The MEIS N-terminal domain of Xenopus laevis homeobox protein meis3-B poses a problem of mixed chemistry: a binder must cover a long stretch of greasy helical surface while accommodating the polar and charged side chains scattered along it. Every structure and binding outcome described here is computed, and none comes from an experiment.

Target sequence: GGDVCSSDSFNEDIAVFAKQVRTEKPLFSSNPELDNLMIQAIQVLRFHLLELEKVHDLCDNFCHRYITCLKGKMPIDLVIDDRD

Starting minibinder, 91 residues: PSASEVASAFYGIIKGLYEAIEGQLKRLLGGLADRFEAAAKDGSVSEEEKELIRKAIRLFDRDLSMIASARKKPMELLETVIALAEAVDNQ

In silico complex, binder last:
């Protein structure tokens, strides 16, 4: 299973990637068709990054709320693990 | 519906959303890659044009790789939620 450090590292990786995508700029060339295609590629990347962030947030919010709800329904000895 | 049935239904919804995003991205980037190749073949390809194509391919690879890794932790968390829901269902 994962741990808290794994979740935080994933969030940082997304933030670094998002910054890179947001600051990407096309290389200039003498071929305007290639320049336009690079701009379109960056726009596609930005759009899908935003959609990924929304799905991640949706999942994370559901999981944390639902885990809390489930823990409230479990007997104390099923939830508490006080042994090493 | 049982607690595990609710969690499993949500798992399916989230998996479907990731798959839809990945599928759409693959289609759009594939089309752009074809256009880059076609543009490069129409004439002499300068070193600047080659570097532009290389940058585009690197961006495609990074985005596809990020999508593949981005869903791993959320899906693992949902598997844990399903296991907890099963425990609630069996008490």
């Amino acid at each position: 299973g994962g741990d808290v450090c794994s979740s935080d590292s994933f969030n940082e990786d997304i933030a670094v990637f998002a910054k890179q995508v947001r600051t990407e700029k096309p290389l200039f060339s003498s071929n305007p068709e290639l320049d336009n295609l690079m701009i379109q590629a960056i726009q596609v990347l930005r759009f899908h990054l935003l959609e990924l962030e929304k799905v991640h947030d949706l999942c994370d919010n559901f999981c944390h709320r639902y885990i809390t709800c489930l823990k409230g329904k479990m007997p104390i000895d099923l939830v508490i693990d006080d042994r090493d | 519906p049982s607690a595990s049935e609710v969690a499993s239904a949500f798992y399916g919804i989230i998996k479907g959303l990731y798959e839809a995003i990945e599928g759409q991205l693959k289609r759009l980037l594939g089309g752009l890659a074809d256009r880059f190749e076609a543009a490069a073949k129409d004439g002499s390809v300068s070193e600047e044009e080659k570097e532009l194509i290389r940058k585009a391919i690197r961006l495609f690879d990074r985005d596809l790789s990020m999508i593949a890794s981005a869903r791993k932790k959320p899906m693992e968390l949902l598997e844990t939620v399903i296991a907890l829901a099963e425990a609630v269902d069996n008490q």

The binder lays two helices along the site, reaching from target Leu34 past His48 to Tyr66 and Met74. Each design mutates the template, meaning the best binder so far, and only an improvement replaces it.

With lysine 55 to tryptophan, arginine 62 to tyrosine and alanine 70 to tyrosine, predicted affinity stays about level. Position 55 trades a salt bridge with target Glu24 for packing against Met38. The new Tyr62 reaches target Phe10, while Tyr70 meets target Leu52 and His56. The pose shifts, however, and binder Leu25 and Arg35 lose contacts, which may cancel what the rings add.

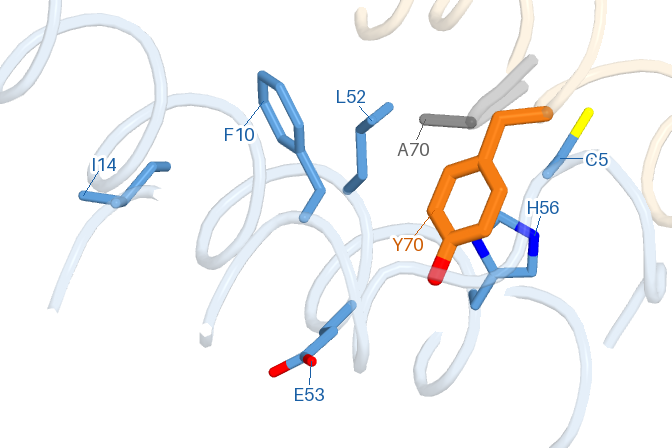
Alanine 70 to tyrosine near target Leu52 and His56, with the old side chain gray, the new one orange and target residues blue. Throughout, dashed lines are the polar contacts of just the one model drawn; only those that persist from model to model count as bonds in the text.

The design with alanine 39 to tyrosine and leucine 59 to phenylalanine is expected to keep roughly the template's affinity. Where alanine only grazes target Leu34, Tyr39 hydrogen-bonds to target Glu33 and rests against Leu37. Phe59 gives up the leucine's contact with target Leu45, so a gain and a loss may offset each other.

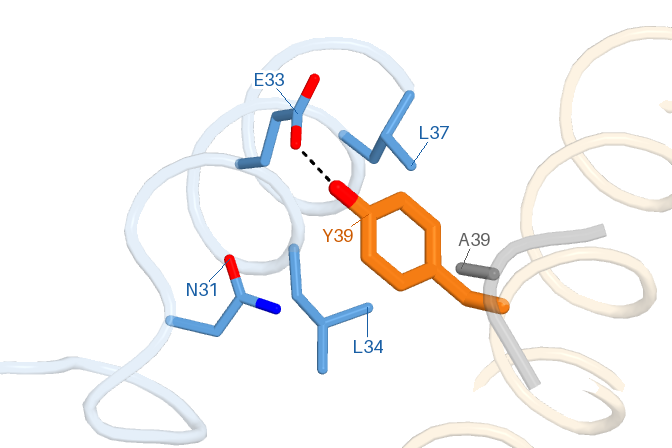
Alanine 39 to tyrosine beside target Glu33, Leu34 and Leu37, with the old binder overlaid on the new pose.

Mutating tyrosine 18 to serine, glutamate 51 to valine and leucine 78 to valine leaves the binder holding far less tightly in the prediction. In the template, Tyr18 covers target Leu52 and Val55, Leu78 sits against target Cys59, Phe62 and Cys63, and Glu51 has no lasting partner. No reliable pose emerges. Shortening side chains at both nonpolar patches is a plausible cause, though the blame cannot be divided.

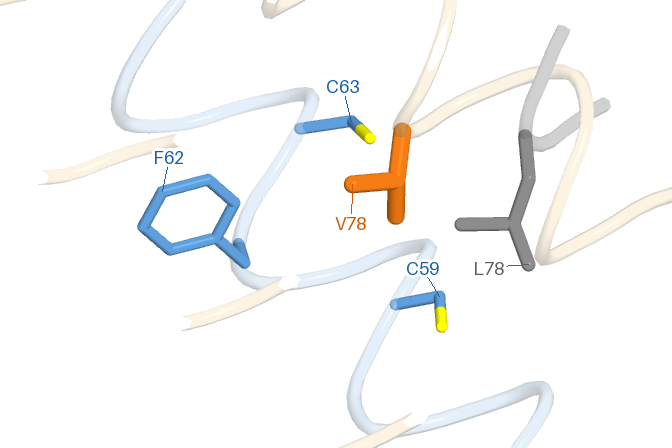
Leucine 78 to valine with target Cys59, Phe62 and Cys63.

Taken together, leucine 17 to valine and phenylalanine 36 to isoleucine are predicted to give much weaker binding than the template. The original residues touch target Val55 and Met38, respectively, and the mutant cannot be placed with confidence. Both replacements are smaller and branch next to the backbone, which could cost reach as well as helix stability.

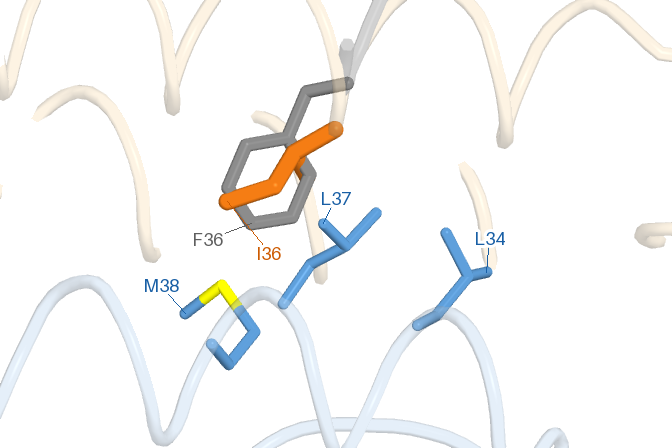
Phenylalanine 36 to isoleucine with target Leu34, Leu37 and Met38.

When binding is computed for phenylalanine 36 to valine with phenylalanine 60 to tyrosine, the design falls far below the template. The original rings lie against target Met38 and Ala41, respectively. Valine removes bulk and tyrosine may push a hydroxyl into nonpolar surroundings, but the new pose is too uncertain to confirm either explanation. The starting sequence remains the template.

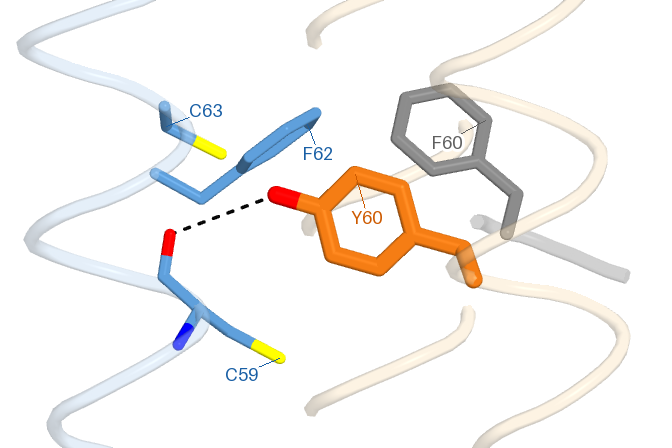
Phenylalanine 60 to tyrosine, with the old binder overlaid on the new pose and target Cys59, Phe62 and Cys63 drawn.

With leucine 32 to tyrosine and proline 74 to aspartate, predicted affinity increases. Tyr32 keeps the leucine's contacts with target Leu37 and Ala41 and extends to Gln40 and Val44. Asp74 stays against target Cys59 and adds a hydrogen bond to His56, and removing proline may also steady the second helix. Either mutation could account for the gain, and both enter the template.

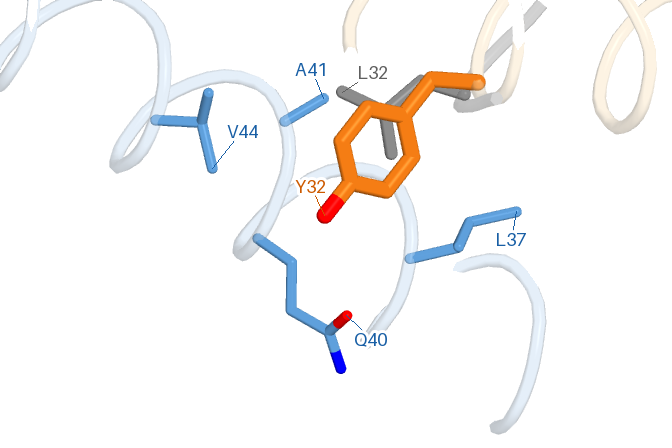
Leucine 32 to tyrosine among target Leu37, Gln40, Ala41 and Val44, with the old binder overlaid on the new pose.

The design with isoleucine 21 to glutamine, leucine 28 to tyrosine and phenylalanine 60 to leucine is expected to gain affinity. Gln21 lets go of target Leu52 but stays against His48 and Glu51, and it hydrogen-bonds to the histidine's side chain and backbone. An amide plausibly suits this polar spot, although its effect is not isolated here. Tyr28 retains the contact with target Val44, while Leu60 keeps target Leu45 and loses Ala41. Nearby, binder Tyr32 exchanges some packing for a hydrogen bond to the backbone of target Leu37. All three mutations carry forward.

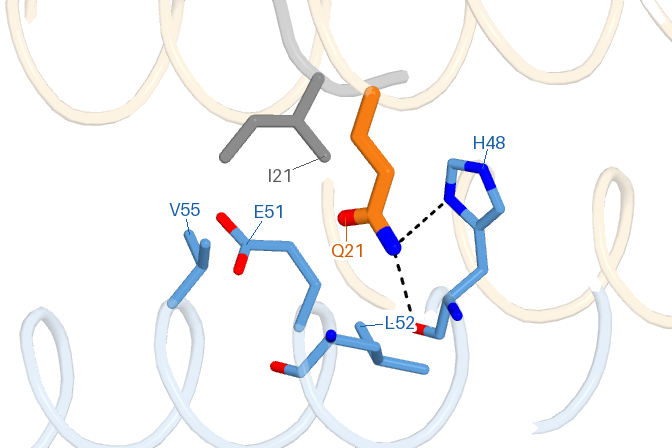
Isoleucine 21 to glutamine beside target His48, Glu51 and Leu52.

Mutating alanine 3 to valine, tyrosine 18 to serine and aspartate 74 to isoleucine leaves modelled binding far weaker. In the template, Ala3 makes a backbone hydrogen bond to target Tyr66, Tyr18 covers target Val55, and Asp74 bonds to target His56, which an isoleucine side chain cannot do. There is no trustworthy new pose to inspect. Serine 18 has now appeared in two large losses, making it a suspect, though each time with other mutations.

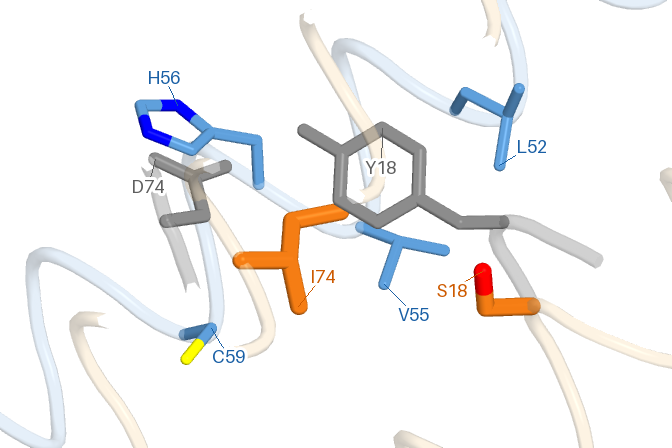
Aspartate 74 to isoleucine and tyrosine 18 to serine with target Leu52, Val55, His56 and Cys59.

As a pair, glutamate 48 to tyrosine and aspartate 63 to leucine are predicted to give tighter binding than the template. Asp63 holds a carboxylate against target Phe10 and Leu45, where shedding water is probably costly. Leucine has a similar shape without the charge, keeps those contacts and adds target His48 and Leu49. Binder Tyr48 settles against target Glu24, whereas the glutamate only brushes Leu27. The credit cannot be separated, and the template takes both mutations.

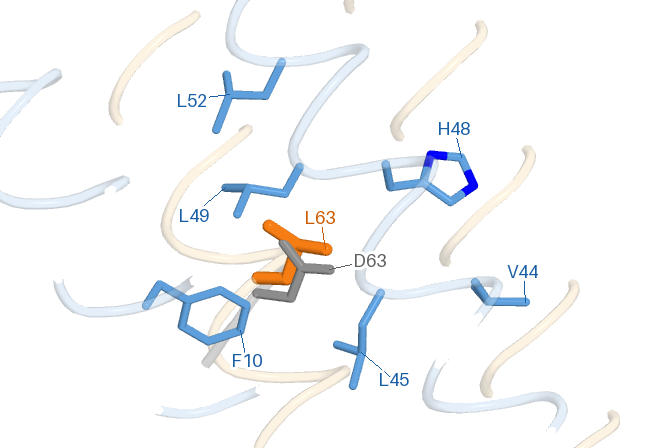
Aspartate 63 to leucine among target Phe10, Leu45, His48 and Leu49.

When binding is computed for leucine 17 to methionine, glutamine 24 to histidine and valine 81 to threonine, the design roughly matches the template. Met17 keeps target Val55 and adds Leu58, while position 24 remains at the fringe of target His48. Thr81 holds target Tyr66 but loses Cys63 and Ile67. These changes either balance or matter little.

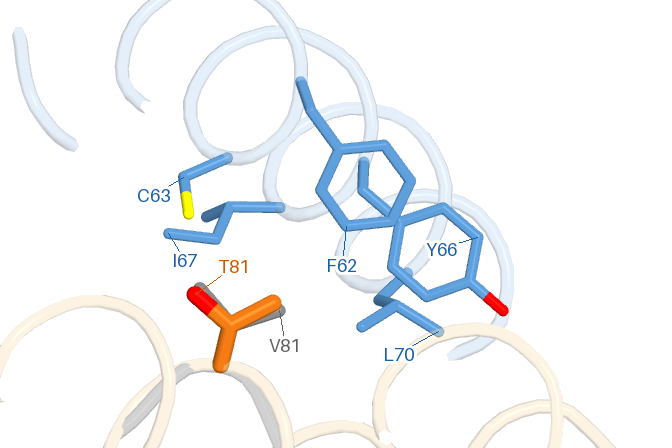
Valine 81 to threonine near target Cys63, Tyr66 and Ile67.

With glutamine 21 to leucine and valine 81 to threonine, affinity is expected to stay about where it is. Leu21 forfeits the hydrogen bonds to target His48 but still lies against it and picks up target Leu52. Thr81 loses only target Cys63 this time. Nonpolar packing seems able to stand in for hydrogen bonding at position 21, which cautions against crediting glutamine alone for the earlier gain.

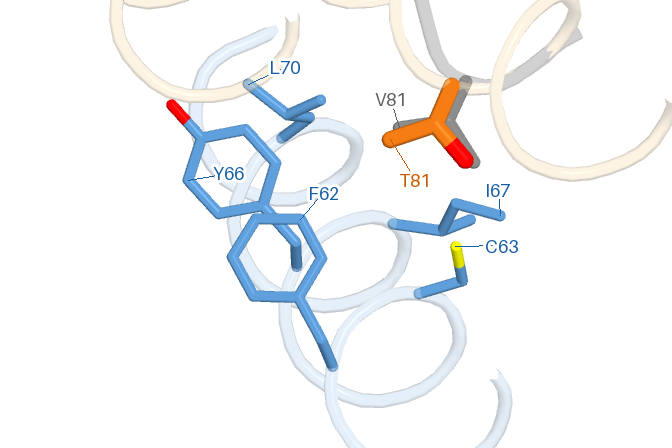
Valine 81 to threonine with target Phe62, Cys63, Tyr66, Ile67 and Leu70.

The design with alanine 7 to serine and valine 81 to glycine keeps approximately the template's predicted affinity. Ser7 has a looser contact with target Tyr66 than alanine does. Gly81 surrenders the valine's packing on target Cys63, Tyr66 and Ile67, and binder Leu78 slips off target Cys59 and Cys63. The contacts do not explain why this costs so little, but position 81 appears tolerant.

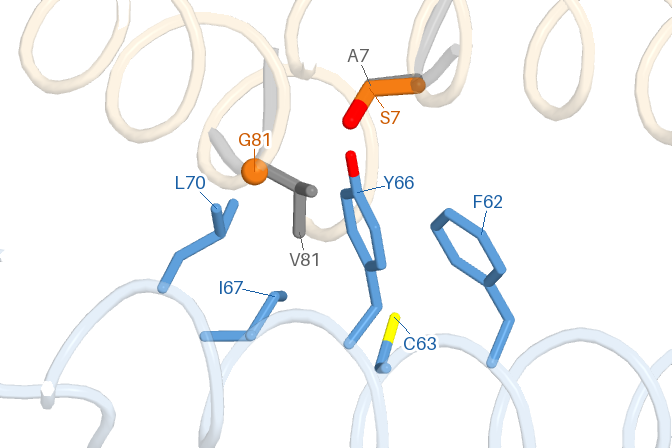
Valine 81 to glycine and alanine 7 to serine around target Phe62, Tyr66 and Ile67.

Mutating alanine 3 to tyrosine, tyrosine 28 to valine and lysine 73 to arginine leaves modelled binding about as tight as before. Tyr3 preserves the backbone hydrogen bond to target Tyr66 and lays its ring against target Tyr66, Leu70 and Lys73. Binder Arg73 forms a salt bridge with target Asp3, where the lysine has no steady partner. Val28 scarcely reaches target Val44, and binder Arg35 loses its bond to target Gln40, perhaps offsetting the additions.

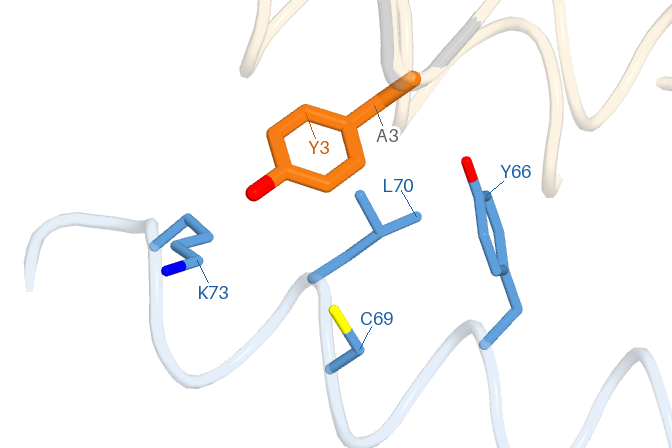
Alanine 3 to tyrosine beside target Tyr66, Leu70 and Lys73.

Taken together, phenylalanine 10 to isoleucine and tyrosine 18 to lysine are predicted to give binding on a par with the template. Ile10 retains target Phe62 but no longer spans Leu58 and Cys59. Lys18 rests on target Val55 as the tyrosine does. Its long hydrocarbon stem may supply packing that serine cannot, suggesting that reach matters more than an aromatic ring here.

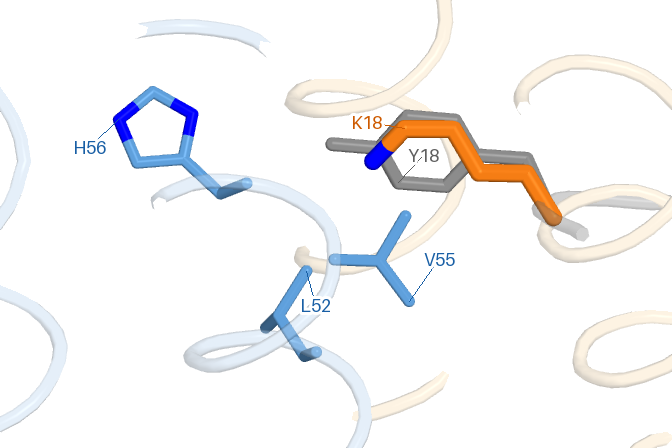
Tyrosine 18 to lysine near target Leu52, Val55 and His56.

When binding is computed for leucine 63 to valine with alanine 85 to phenylalanine, the design comes out weaker than the template. Val63 keeps target Phe10, Leu45 and Leu49 but loses His48. Phe85 extends from target Leu70 to Tyr66 and Cys69, while binder Val81 and Leu84 both lose target Ile67. An underfilled site at 63 or crowding at 85 could be responsible, and neither mutation is kept.

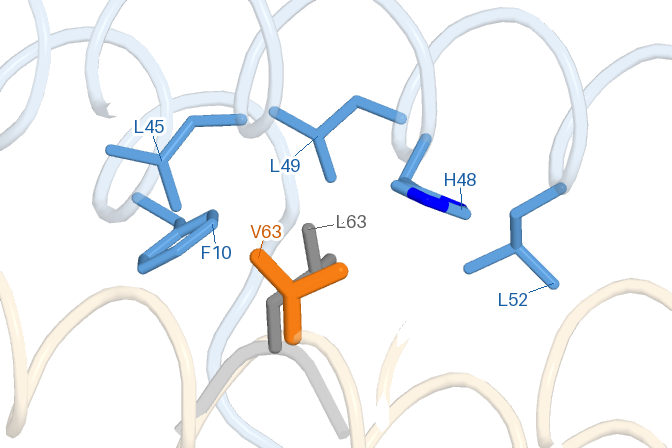
Leucine 63 to valine among target Phe10, Leu45, His48 and Leu49.

With alanine 3 to serine, phenylalanine 10 to isoleucine and lysine 55 to methionine, predicted affinity is essentially unchanged. Ser3 adds a hydrogen bond to target Lys73, and Ile10 again holds only target Phe62. Met55 stays on target Phe17 and replaces the lysine's hydrogen bond to target Gln20 with packing. These look like even trades, and the template stands.

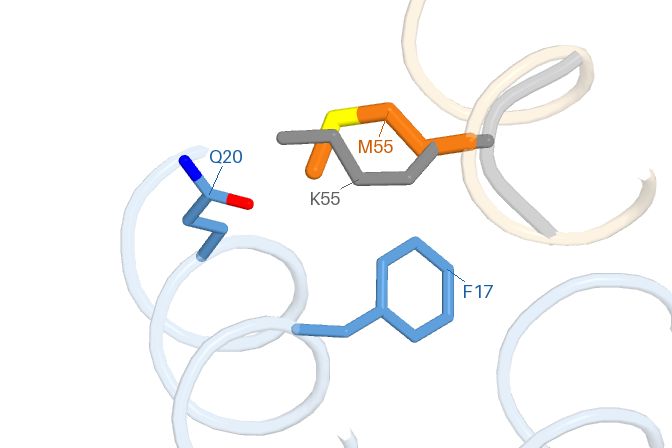
Lysine 55 to methionine beside target Phe17 and Gln20.

The best design overall carries Gln21, Tyr28, Tyr32, Tyr48, Leu60, Leu63 and Asp74. It is predicted to bind far better than the starting sequence, with a confidently modelled interface.

Its sequence: PSASEVASAFYGIIKGLYEAQEGQLKRYLGGYADRFEAAAKDGSVSEYEKELIRKAIRLLDRLLSMIASARKKDMELLETVIALAEAVDNQ

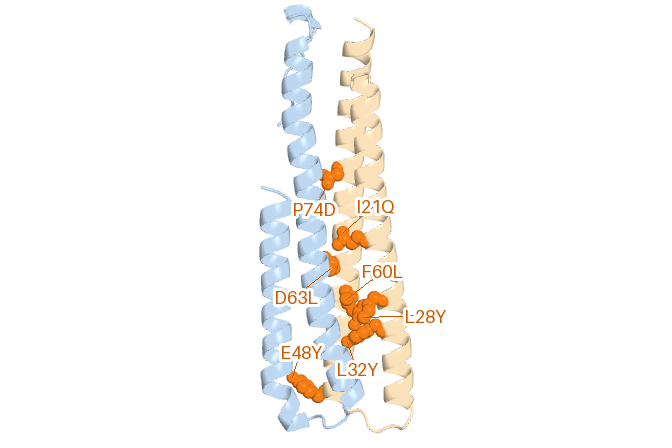
The whole final complex, with the target pale blue, the binder pale orange and the side chains that differ from the start as orange spheres.

The predictions favor a binder with a well-filled nonpolar center. On the second helix, that means leucine at 63, facing target Phe10, Leu45, His48 and Leu49, supported by binder Leu59 and Leu60, with Leu78 against target Cys59, Phe62 and Cys63. On the first helix, they favor long side chains over target Val55, namely leucine or methionine at 17 and tyrosine or lysine at 18. They also favor tyrosine at 32 against target Leu37 and Ala41, and phenylalanine at 36.

At the polar spots, the preferred designs place aspartate at 74 beside target His56, tyrosine at 48 beside target Glu24, and glutamine at 21 beside target His48, although leucine serves about as well there. Binder positions 3, 10, 55 and 81 accept some variety, and extra aromatic contacts at 3, 39, 62 or 70 bring no clear predicted gain in the combinations tried.

The predictions argue most strongly against serine at 18 and against valine or isoleucine at 36. They also give reason for caution with aspartate or valine at 63, tyrosine at 60, isoleucine at 74, valine at 17 or 78, and phenylalanine at 85. Each of these preferences is inferred from mutations made in groups, so the combinations are better supported than any single residue.